# Problems on a tyrosine-rich helical surface

The most distinctive residue at this site is a tryptophan, the only one in the target sequence. It sits in a loop beside a broad helical surface lined with tyrosines, aliphatic side chains and a scattering of acids. The target is a DUF5082 domain-containing protein from Pseudobutyrivibrio. The binder is a 64-residue miniprotein with two helices joined by a loop.

All structures and binding effects below are computed predictions, not measurements. Whether any of these designs really binds is unknown.

Target: MGTTAEQEEAARRAAIMAAIAALKIELVGVNTAIKYYEAILSILQNEDSSLAFIKKDLTTFVYDYVSSYDLKGDTPWGGNKKNSAVTDLMTAKAEKTLYISDTDSLSSNIDSAIETTNEKLTELYSKRDDLEDKIADLESQL

Starting design: MPEEEIERIKKSGERLIKKLEKNVEQFKRFKEEGPKGGDDPEVERAIKALEEAIKRLREIIKRL

Predicted structure:
């Protein structure tokens, strides 16, 4: 059994240890979220590079084909099949700007997501630092 | 929130894929009906570039 002073000290230490345990559980959750968003950030940054290659390839191979295709210089080729084929080619030419614009829009959306993910990580790093400070302060009272 | 931005990216990527798939079909028809009778290496190169772009966009969406 102990004296009343010993019982009060044991209760004080038990309360502090319980508060530390609760903060450590919260810290695990924060660190888990940090790992999740850091992985997302890495994926987004790598895919921005991949989109640049996609845009270059579409510009080079589709643009070169469409811009340089000479419909005048081939042998006798005509009738309804020529009209349908010319229509398909002209439609694809008109859509060239849309390919580039849609790729640029997607890249812009990725850049926005990178910014938002960094903002979330900044919040989480601050919360982690706060939790670590609170734990250290409580530990110093033991 | 990054989850909302990621969903927007996936939807934009899916729309771009659908447009590129339509263009694949347009170029395939042009290849078959065009002046070189289905044997057109320049058209085939354009089709392959479109198909590779579609593949890469699907991989991006899958990773997200």
């Amino acid at each position: 059994m102990g004296t009343t002073a010993e019982q009060e000290e044991a209760a004080r230490r038990a309360a502090i240890m319980a508060a530390i345990a609760a903060l450590k559980i919260e810290l695990v959750g924060v660190n888990t979220a940090i790992k999740y968003y850091e992985a997302i950030l890495s994926i987004l940054q790598n895919e921005d590079s991949s989109l640049a290659f996609i845009k270059k390839d579409l510009t080079t191979f589709v643009y070169d084909y469409v811009s340089s295709y000479d419909l005048k210089g081939d042998t006798p080729w005509g009738g309804n099949k020529k009209n349908s084929a010319v229509t398909d080619l002209m439609t694809a030419k008109a859509e060239k700007t849309l390919y580039i614009s849609d790729t640029d829009s997607l890249s812009s959306n990725i850049d926005s997501a990178i910014e938002t993910t960094n903002e979330k990580l900044t919040e989480l790093y601050s919360k982690r630092d706060d939790l670590e400070d609170k734990i250290a302060d409580l530990e110093s009272q033991l | 929130m990054p989850e909302e931005e990621i969903e927007r990216i996936k939807k934009s990527g899916e729309r771009l894929i659908k447009k590129l798939e339509k263009n694949v079909e347009q170029f395939k028809r042009f290849k078959e009906e065009g002046p070189k009778g289905g044997d057109d290496p320049e058209v085939e190169r354009a089709i392959k570039a479109l198909e590779e772009a579609i593949k890469r966009l699907r991989e991006i969406i899958k990773r997200l």

The tryptophan is Trp77 of the target. Each problem applies one or more mutations to the running best, which at first is the starting design.

## p.Lys19Arg

**Problem.** Position 19 lies in the binder's helix 1. The mutant carries p.Lys19Arg, which swaps one positively charged side chain for another. What happens to the modelled interface?

**Solution.** The modelled interface improves greatly, and the mutation is carried forward. Lys19 forms a salt bridge with the target's Asp102. Arg19 pairs with both Glu95 and Asp102 of the target, and also lies against Leu98 and Tyr99. Arginine's larger charged group probably helps it serve two acids at once. The gain has a cost nearby, since the binder's Glu5 loses a hydrogen bond to the target's Ser112.

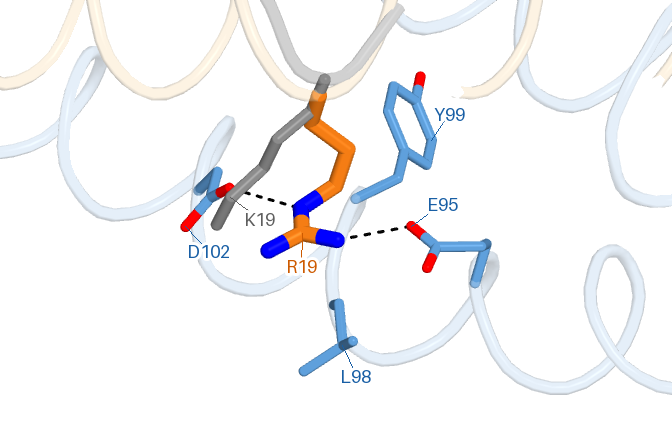
Close-up of p.Lys19Arg, with the old side chain gray, the new one orange, and the target's Glu95, Leu98, Tyr99 and Asp102 blue. These views use one predicted model apiece and draw its polar contacts as dashes; the text counts only contacts that most of the models share.

## p.Ala49Ile + p.Arg56Ile + p.Ile60Met

**Problem.** Three mutations fall together in the binder's helix 2: p.Ala49Ile, p.Arg56Ile and p.Ile60Met. Does the mutant surpass the running best?

**Solution.** It does: the modelled interface improves clearly, and all three mutations are kept. Ala49 only grazes the target's Leu58 and Val62, whereas Ile49 packs against Asp57, Leu58, Phe61 and Val62. At position 56 both side chains rest on the target's Ile54, and at position 60 both rest on Glu47. A larger nonpolar side chain at 49 plausibly covers more of this surface, but the three contributions cannot be separated.

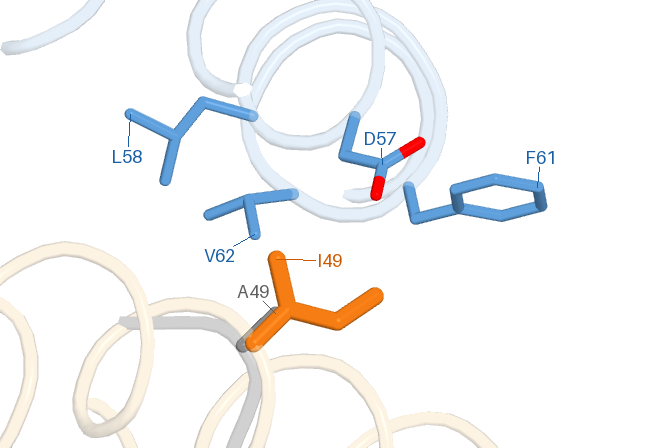
Close-up of p.Ala49Ile with the target's Asp57, Leu58, Phe61 and Val62.

## p.Gln26Asn + p.Phe30Val + p.Pro35Glu

**Problem.** This mutant shortens a polar side chain with p.Gln26Asn, replaces an aromatic one with p.Phe30Val, and puts a charge in the loop with p.Pro35Glu. How does it compare?

**Solution.** The modelled interface deteriorates sharply, so the running best stands. Phe30 covers the target's Tyr69, Leu71, Ala85 and Leu89; Val30 reaches only Asp88 and Leu89. Pro35 gives up its contact with the target's Trp77, and Asn26 keeps just a light touch on Glu95. The binder's Arg29 also loses its salt bridge with the target's Asp88. Losing the aromatic ring at 30 may matter, though the blame is shared among three mutations.

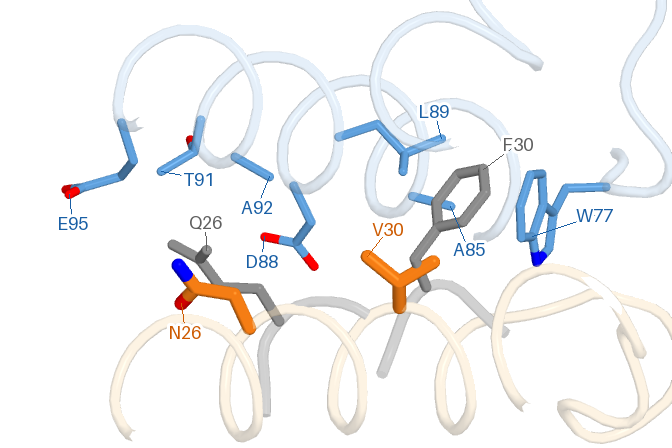
Close-up of p.Phe30Val and p.Gln26Asn with the target's Trp77, Ala85, Asp88, Leu89, Thr91, Ala92 and Glu95.

## p.Leu16Arg + p.Asn23Tyr

**Problem.** Two helix 1 positions receive larger side chains, through p.Leu16Arg and p.Asn23Tyr. Is the extra reach useful?

**Solution.** Not in the prediction: the modelled interface deteriorates sharply, and neither mutation is kept. Leu16 packs on the target's Asp102, while Arg16 hydrogen-bonds to Tyr99 and Thr103. Tyr23 touches the target's Tyr99 but loses Asn23's hydrogen bond to Tyr63. Farther along the helix, the binder's Ser12 loses its hydrogen bond to the target's Asn109. The added bulk may fit poorly, though the pair does not show which mutation is responsible.

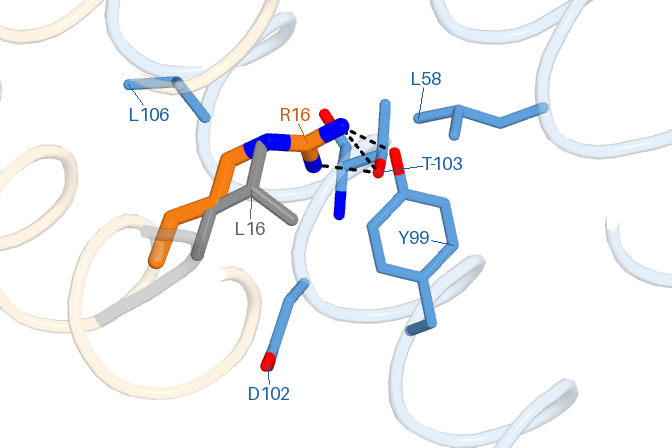
Close-up of p.Leu16Arg with the target's Leu58, Tyr99, Asp102, Thr103 and Leu106.

## p.Glu5Leu + p.Leu20Lys

**Problem.** In helix 1, p.Glu5Leu removes a charge and p.Leu20Lys adds one. What does the exchange do?

**Solution.** The modelled interface deteriorates sharply, leaving the running best in place. The model finds no dependable placement for this mutant, so its new contacts cannot be read. Before the change, Glu5 hydrogen-bonds to the target's Thr116 and packs on Ala113, while Leu20 lies against Leu58 and Tyr63. Leucine's side chain cannot replace the hydrogen bond at 5, which may be part of the cause; the two effects remain tangled.

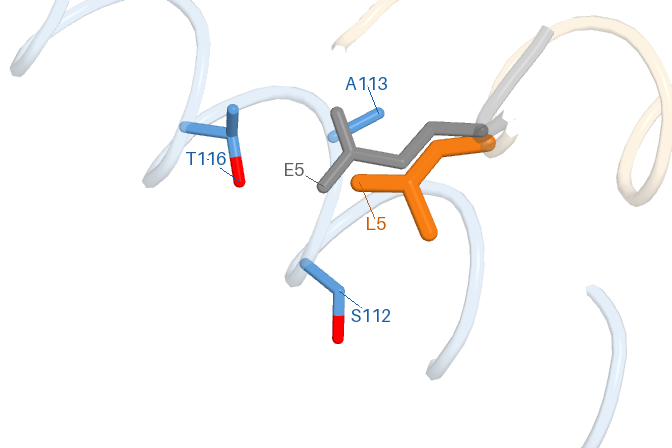
Close-up of p.Glu5Leu with the target's Ser112, Ala113 and Thr116.

## p.Phe30Gln + p.Ala53Leu

**Problem.** The mutant combines p.Phe30Gln in helix 1 with p.Ala53Leu in helix 2. One mutation brings polarity, the other nonpolar bulk. Which way does the balance tip?

**Solution.** The modelled interface deteriorates sharply, and neither mutation is adopted. Again no trustworthy pose emerges. What is at stake is Phe30's contact with the target's Tyr69, Leu71, Ala85 and Leu89, and Ala53's contact with Leu58. Glutamine, like valine earlier, lacks the aromatic ring that suits this patch, but Leu53 could also contribute.

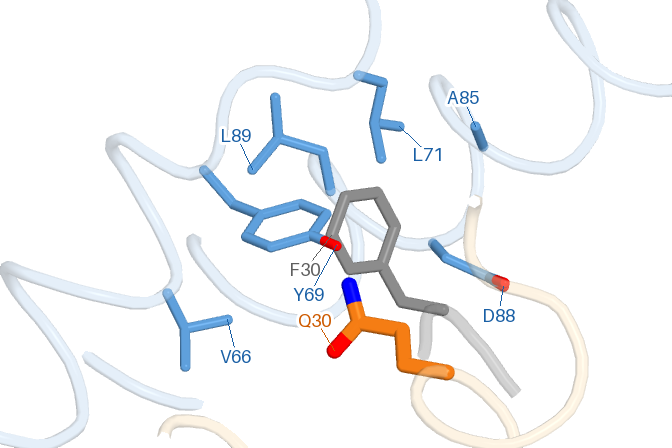
Close-up of p.Phe30Gln with the target's Val66, Tyr69, Leu71, Ala85, Asp88 and Leu89.

## p.Ile56Val

**Problem.** A single mutation, p.Ile56Val, trims a little nonpolar bulk from helix 2. Does the interface notice?

**Solution.** Hardly: the modelled interface holds steady, and Ile56 stays in the running best. Both side chains pack on the target's Ile54. Valine is only slightly smaller and equally nonpolar, which probably explains the tolerance.

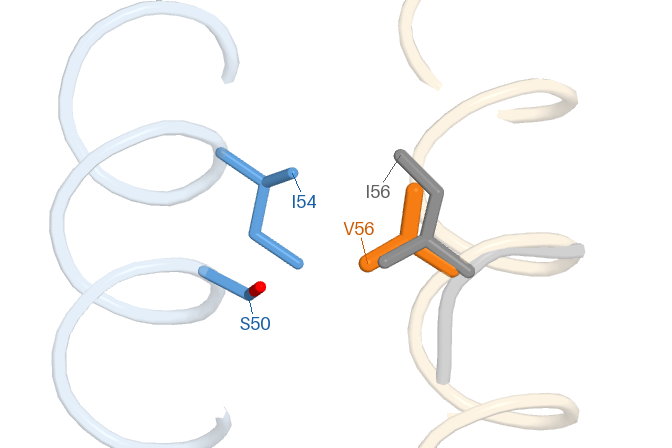
Close-up of p.Ile56Val with the target's Ser50 and Ile54.

## p.Arg19Ala + p.Gln26Glu

**Problem.** Helix 1 loses a positive charge through p.Arg19Ala and gains a negative one through p.Gln26Glu. What follows?

**Solution.** The modelled interface deteriorates, so both mutations are dropped. Arg19's salt bridges with the target's Glu95 and Asp102 vanish, and Ala19 makes only slight contact with Tyr99 and Asp102. Glu26 packs on the target's Thr91 and Ala92 but sits near Glu95, which carries the same charge. Less favorable electrostatics beside these acids is a reasonable inference, with the share of each mutation unresolved.

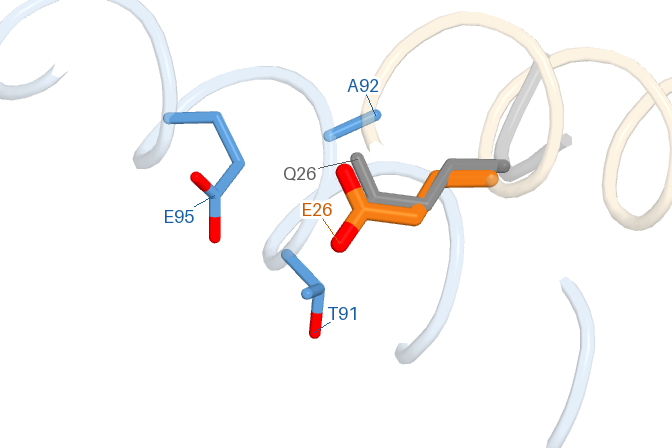
Close-up of p.Gln26Glu with the target's Thr91, Ala92 and Glu95.

## p.Met1Phe + p.Arg15His + p.Gln26Glu

**Problem.** This mutant carries p.Met1Phe at the binder's start, with p.Arg15His and p.Gln26Glu in helix 1. Does it overtake the running best?

**Solution.** It falls behind, as the modelled interface deteriorates. Phe1 does settle on the target's Tyr37, which Met1 only brushes. But Arg15 has a salt bridge with the target's Asp102 and a hydrogen bond to Ser105, while His15 keeps only a hydrogen bond and packing with Asp102. Glu26 again places like charge near Glu95. Weaker charge pairing may outweigh the gain at position 1, but no mutation is tested alone.

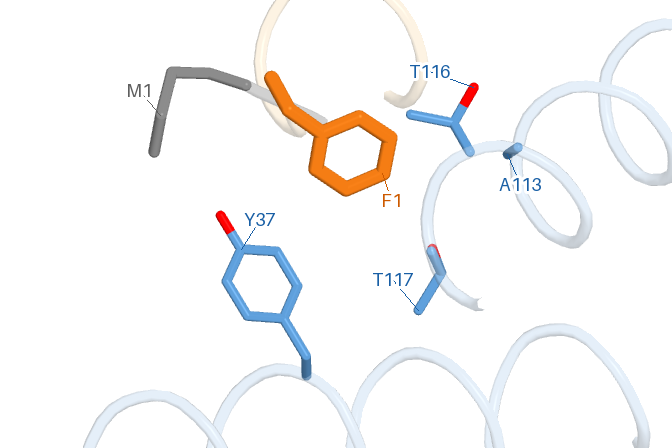
Close-up of p.Met1Phe with the target's Tyr37, Ala113, Thr116 and Thr117.

## p.Ala46His + p.Arg63Lys

**Problem.** In helix 2, p.Ala46His enlarges a small side chain and p.Arg63Lys preserves a positive charge. What is the result?

**Solution.** The modelled interface deteriorates, and the running best is unchanged. Ala46 packs on the target's Val62. His46 instead hydrogen-bonds to the backbone of Phe61 and packs on Tyr65. Meanwhile the binder's Ile49 loses contact with the target's Asp57 and Leu58. Position 63 touches Ile43 and Glu47 lightly either way. The bulkier histidine may disturb its neighbor Ile49, though the pairing leaves this uncertain.

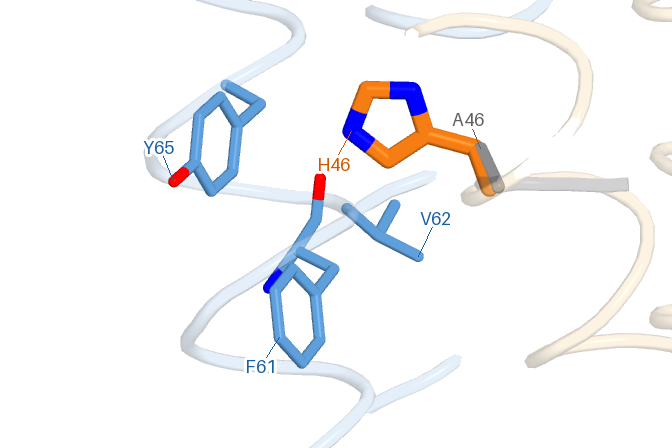
Close-up of p.Ala46His with the target's Phe61, Val62 and Tyr65.

## p.Leu16Phe

**Problem.** Position 16 in helix 1 returns, now with p.Leu16Phe alone. Is an aromatic side chain welcome here?

**Solution.** The modelled interface deteriorates sharply, and Leu16 remains. Oddly, Phe16 touches more of the target than leucine does, adding Tyr99 and Thr103 to Asp102. Elsewhere, the binder's Arg8 loses its backbone hydrogen bond to the target's Asn109, while Ile6 and Ile9 gain packing. The contacts do not fully explain so large a drop; excess bulk, also present in Arg16, is one possibility.

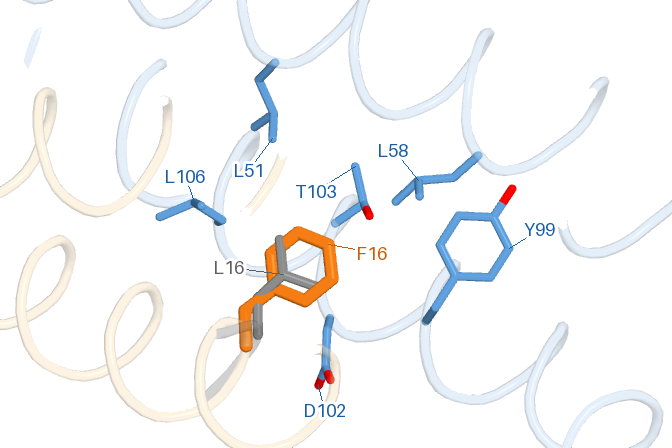
Close-up of p.Leu16Phe with the target's Leu51, Leu58, Tyr99, Asp102, Thr103 and Leu106.

## p.Pro2Leu + p.Val43Thr

**Problem.** The mutant joins p.Pro2Leu, at the start of helix 1, to p.Val43Thr, in helix 2. How does it fare?

**Solution.** The modelled interface improves clearly, and both mutations enter the running best. Pro2 packs only on the target's Tyr37; Leu2 also reaches Ile40, Ala113 and Thr116. Val43 merely skims Tyr65 and Tyr69, whereas Thr43 hydrogen-bonds to Tyr65 through both its backbone and its side chain. A flexible nonpolar side chain at 2 and a polar one at 43 seem to suit their surroundings, but their shares are unknown.

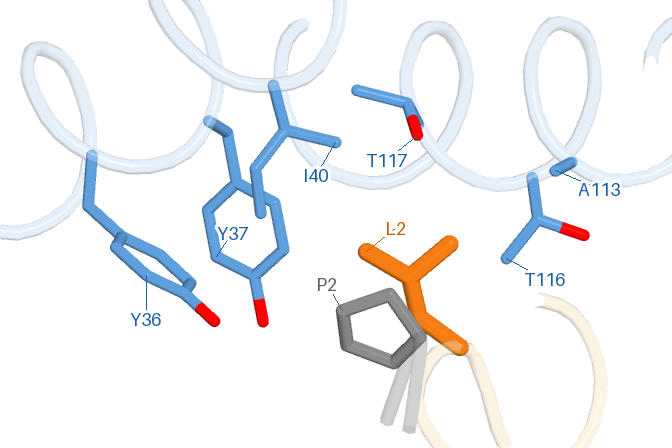
Close-up of p.Pro2Leu with the target's Tyr36, Tyr37, Ile40, Ala113, Thr116 and Thr117.

## p.Glu5Leu + p.Ser12Pro + p.Leu64Pro

**Problem.** Now p.Glu5Leu returns in new company: p.Ser12Pro within helix 1 and p.Leu64Pro at the binder's end. What changes?

**Solution.** The modelled interface deteriorates sharply, and none of the three is retained. Glu5 hydrogen-bonds to the target's Ser112, Thr116 and the backbone of Ala113; Leu5 keeps only packing on Ala113 and Thr116. Pro12 loses Ser12's hydrogen bond to Asn109, and the binder's Leu2 loses most of its contacts. Lost hydrogen bonding is a likely factor, without singling out one mutation.

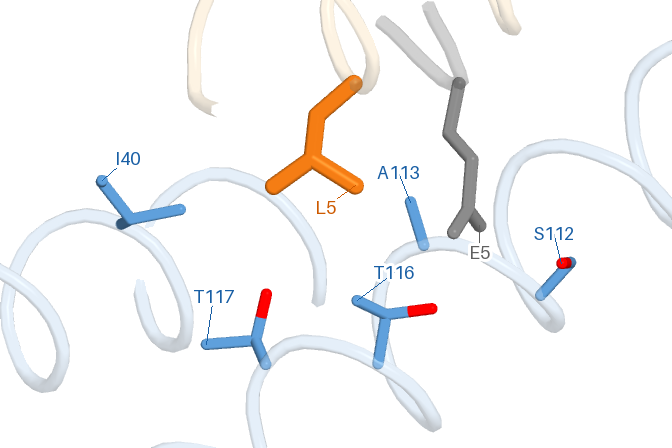
Close-up of p.Glu5Leu with the target's Ile40, Ser112, Ala113, Thr116 and Thr117.

## p.Leu2Trp + p.Lys22Ile + p.Asn23Lys

**Problem.** Helix 1 takes three mutations: p.Leu2Trp, p.Lys22Ile and p.Asn23Lys. Does the rearranged bulk and charge help?

**Solution.** The modelled interface deteriorates sharply, and the running best survives. Trp2 touches only the target's Ile40, losing Tyr37, Ala113 and Thr116. Ile22 abandons Lys22's salt bridge with Glu95. Lys23 forms one with that same acid but gives up Asn23's hydrogen bond to Tyr63, and Arg19 no longer pairs with Glu95. Tryptophan may be too large for position 2, though any of the three could be to blame.

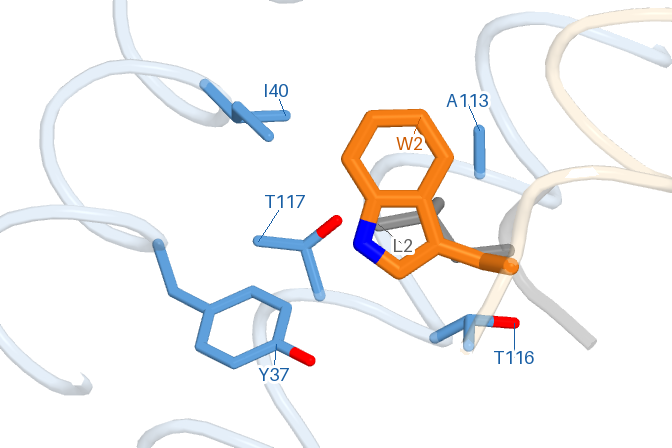
Close-up of p.Leu2Trp with the target's Tyr37, Ile40, Ala113, Thr116 and Thr117.

## p.Asp39Asn + p.Glu42Ser

**Problem.** Two acidic side chains become neutral, through p.Asp39Asn in the loop and p.Glu42Ser in helix 2. Does their charge matter?

**Solution.** Apparently little: the modelled interface is essentially unchanged, and the running best keeps both acids. Position 39 has no lasting contact with the target before or after. Glu42 and Ser42 both pack on the target's Tyr65, which fits the neutral outcome.

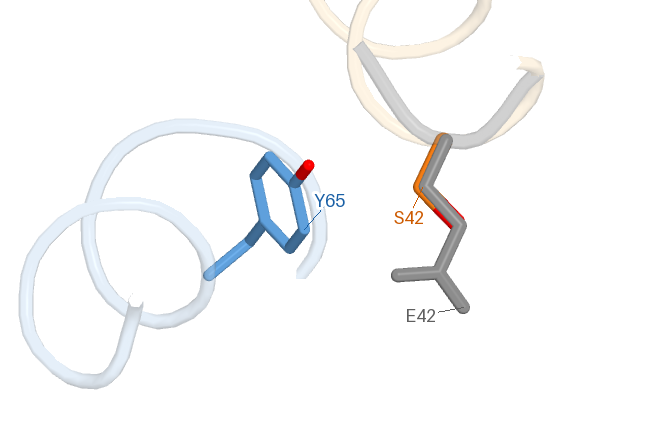
Close-up of p.Glu42Ser with the target's Tyr65.

## p.Leu20Glu

**Problem.** A nonpolar side chain in helix 1 becomes acidic through p.Leu20Glu, alone this time. What does the model predict?

**Solution.** The modelled interface stays about level, so Leu20 is retained. Leu20 packs on the target's Leu58 and Tyr63. Glu20 gives up Leu58 but hydrogen-bonds to Tyr63 and packs on Tyr99. Tyrosine offers both a ring and a polar hydroxyl, which may let either side chain find a partner.

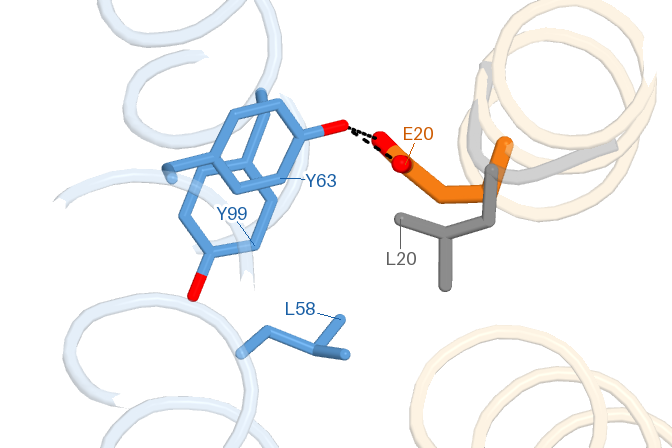
Close-up of p.Leu20Glu with the target's Leu58, Tyr63 and Tyr99.

## The overall best

The best design is the p.Pro2Leu + p.Val43Thr mutant, which also carries p.Lys19Arg, p.Ala49Ile, p.Arg56Ile and p.Ile60Met. Its predicted interface is far better than that of the starting design.

Final design: MLEEEIERIKKSGERLIKRLEKNVEQFKRFKEEGPKGGDDPETERAIKILEEAIKILREMIKRL

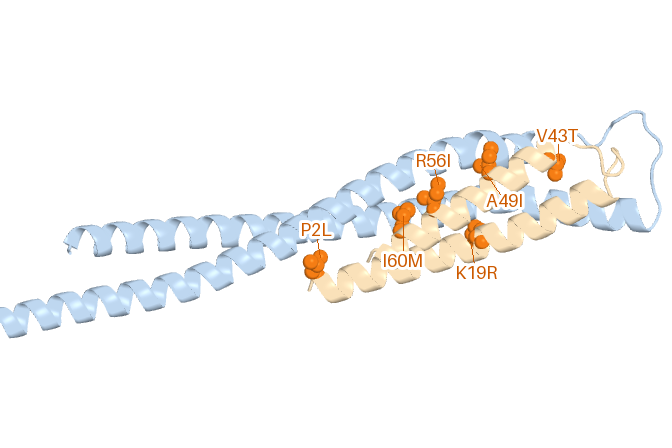
The whole final complex, with the target pale blue, the binder pale orange, and the side chains that differ from the starting design shown as orange spheres.

## What this target wants from a binder

The predictions favor a positive charge facing the target's Glu95 and Asp102. Arginine at binder position 19 has the clearest support, because its gain over lysine comes from a single mutation. Arg15 and Lys22 appear to help with the same acids, and glutamate at 26 looks unwise beside Glu95, though these changes were only seen in combination.

Nonpolar side chains of the right size suit much of the rest. Leucine is favored at 16, where phenylalanine alone is costly. Leucine at 2 and isoleucine at 49 accompany gains, while position 56 accepts isoleucine or valine against the target's Ile54. Phenylalanine at 30 seems valuable beside Tyr69 and Leu89, since both mutants lacking it fare much worse, but each carried other mutations.

Polar partners matter as well. Glutamate at 5 is probably worth keeping for its hydrogen bonds near Ser112 and Thr116, and threonine at 43 may help through Tyr65. Position 20 tolerates leucine or glutamate, and position 42 appears forgiving.

The predictions advise against extra bulk at 16 and against giving up the salt bridges around Glu95 and Asp102. They also suggest caution about replacing Phe30 or Glu5. More contacts alone are no guarantee, as Phe16 shows.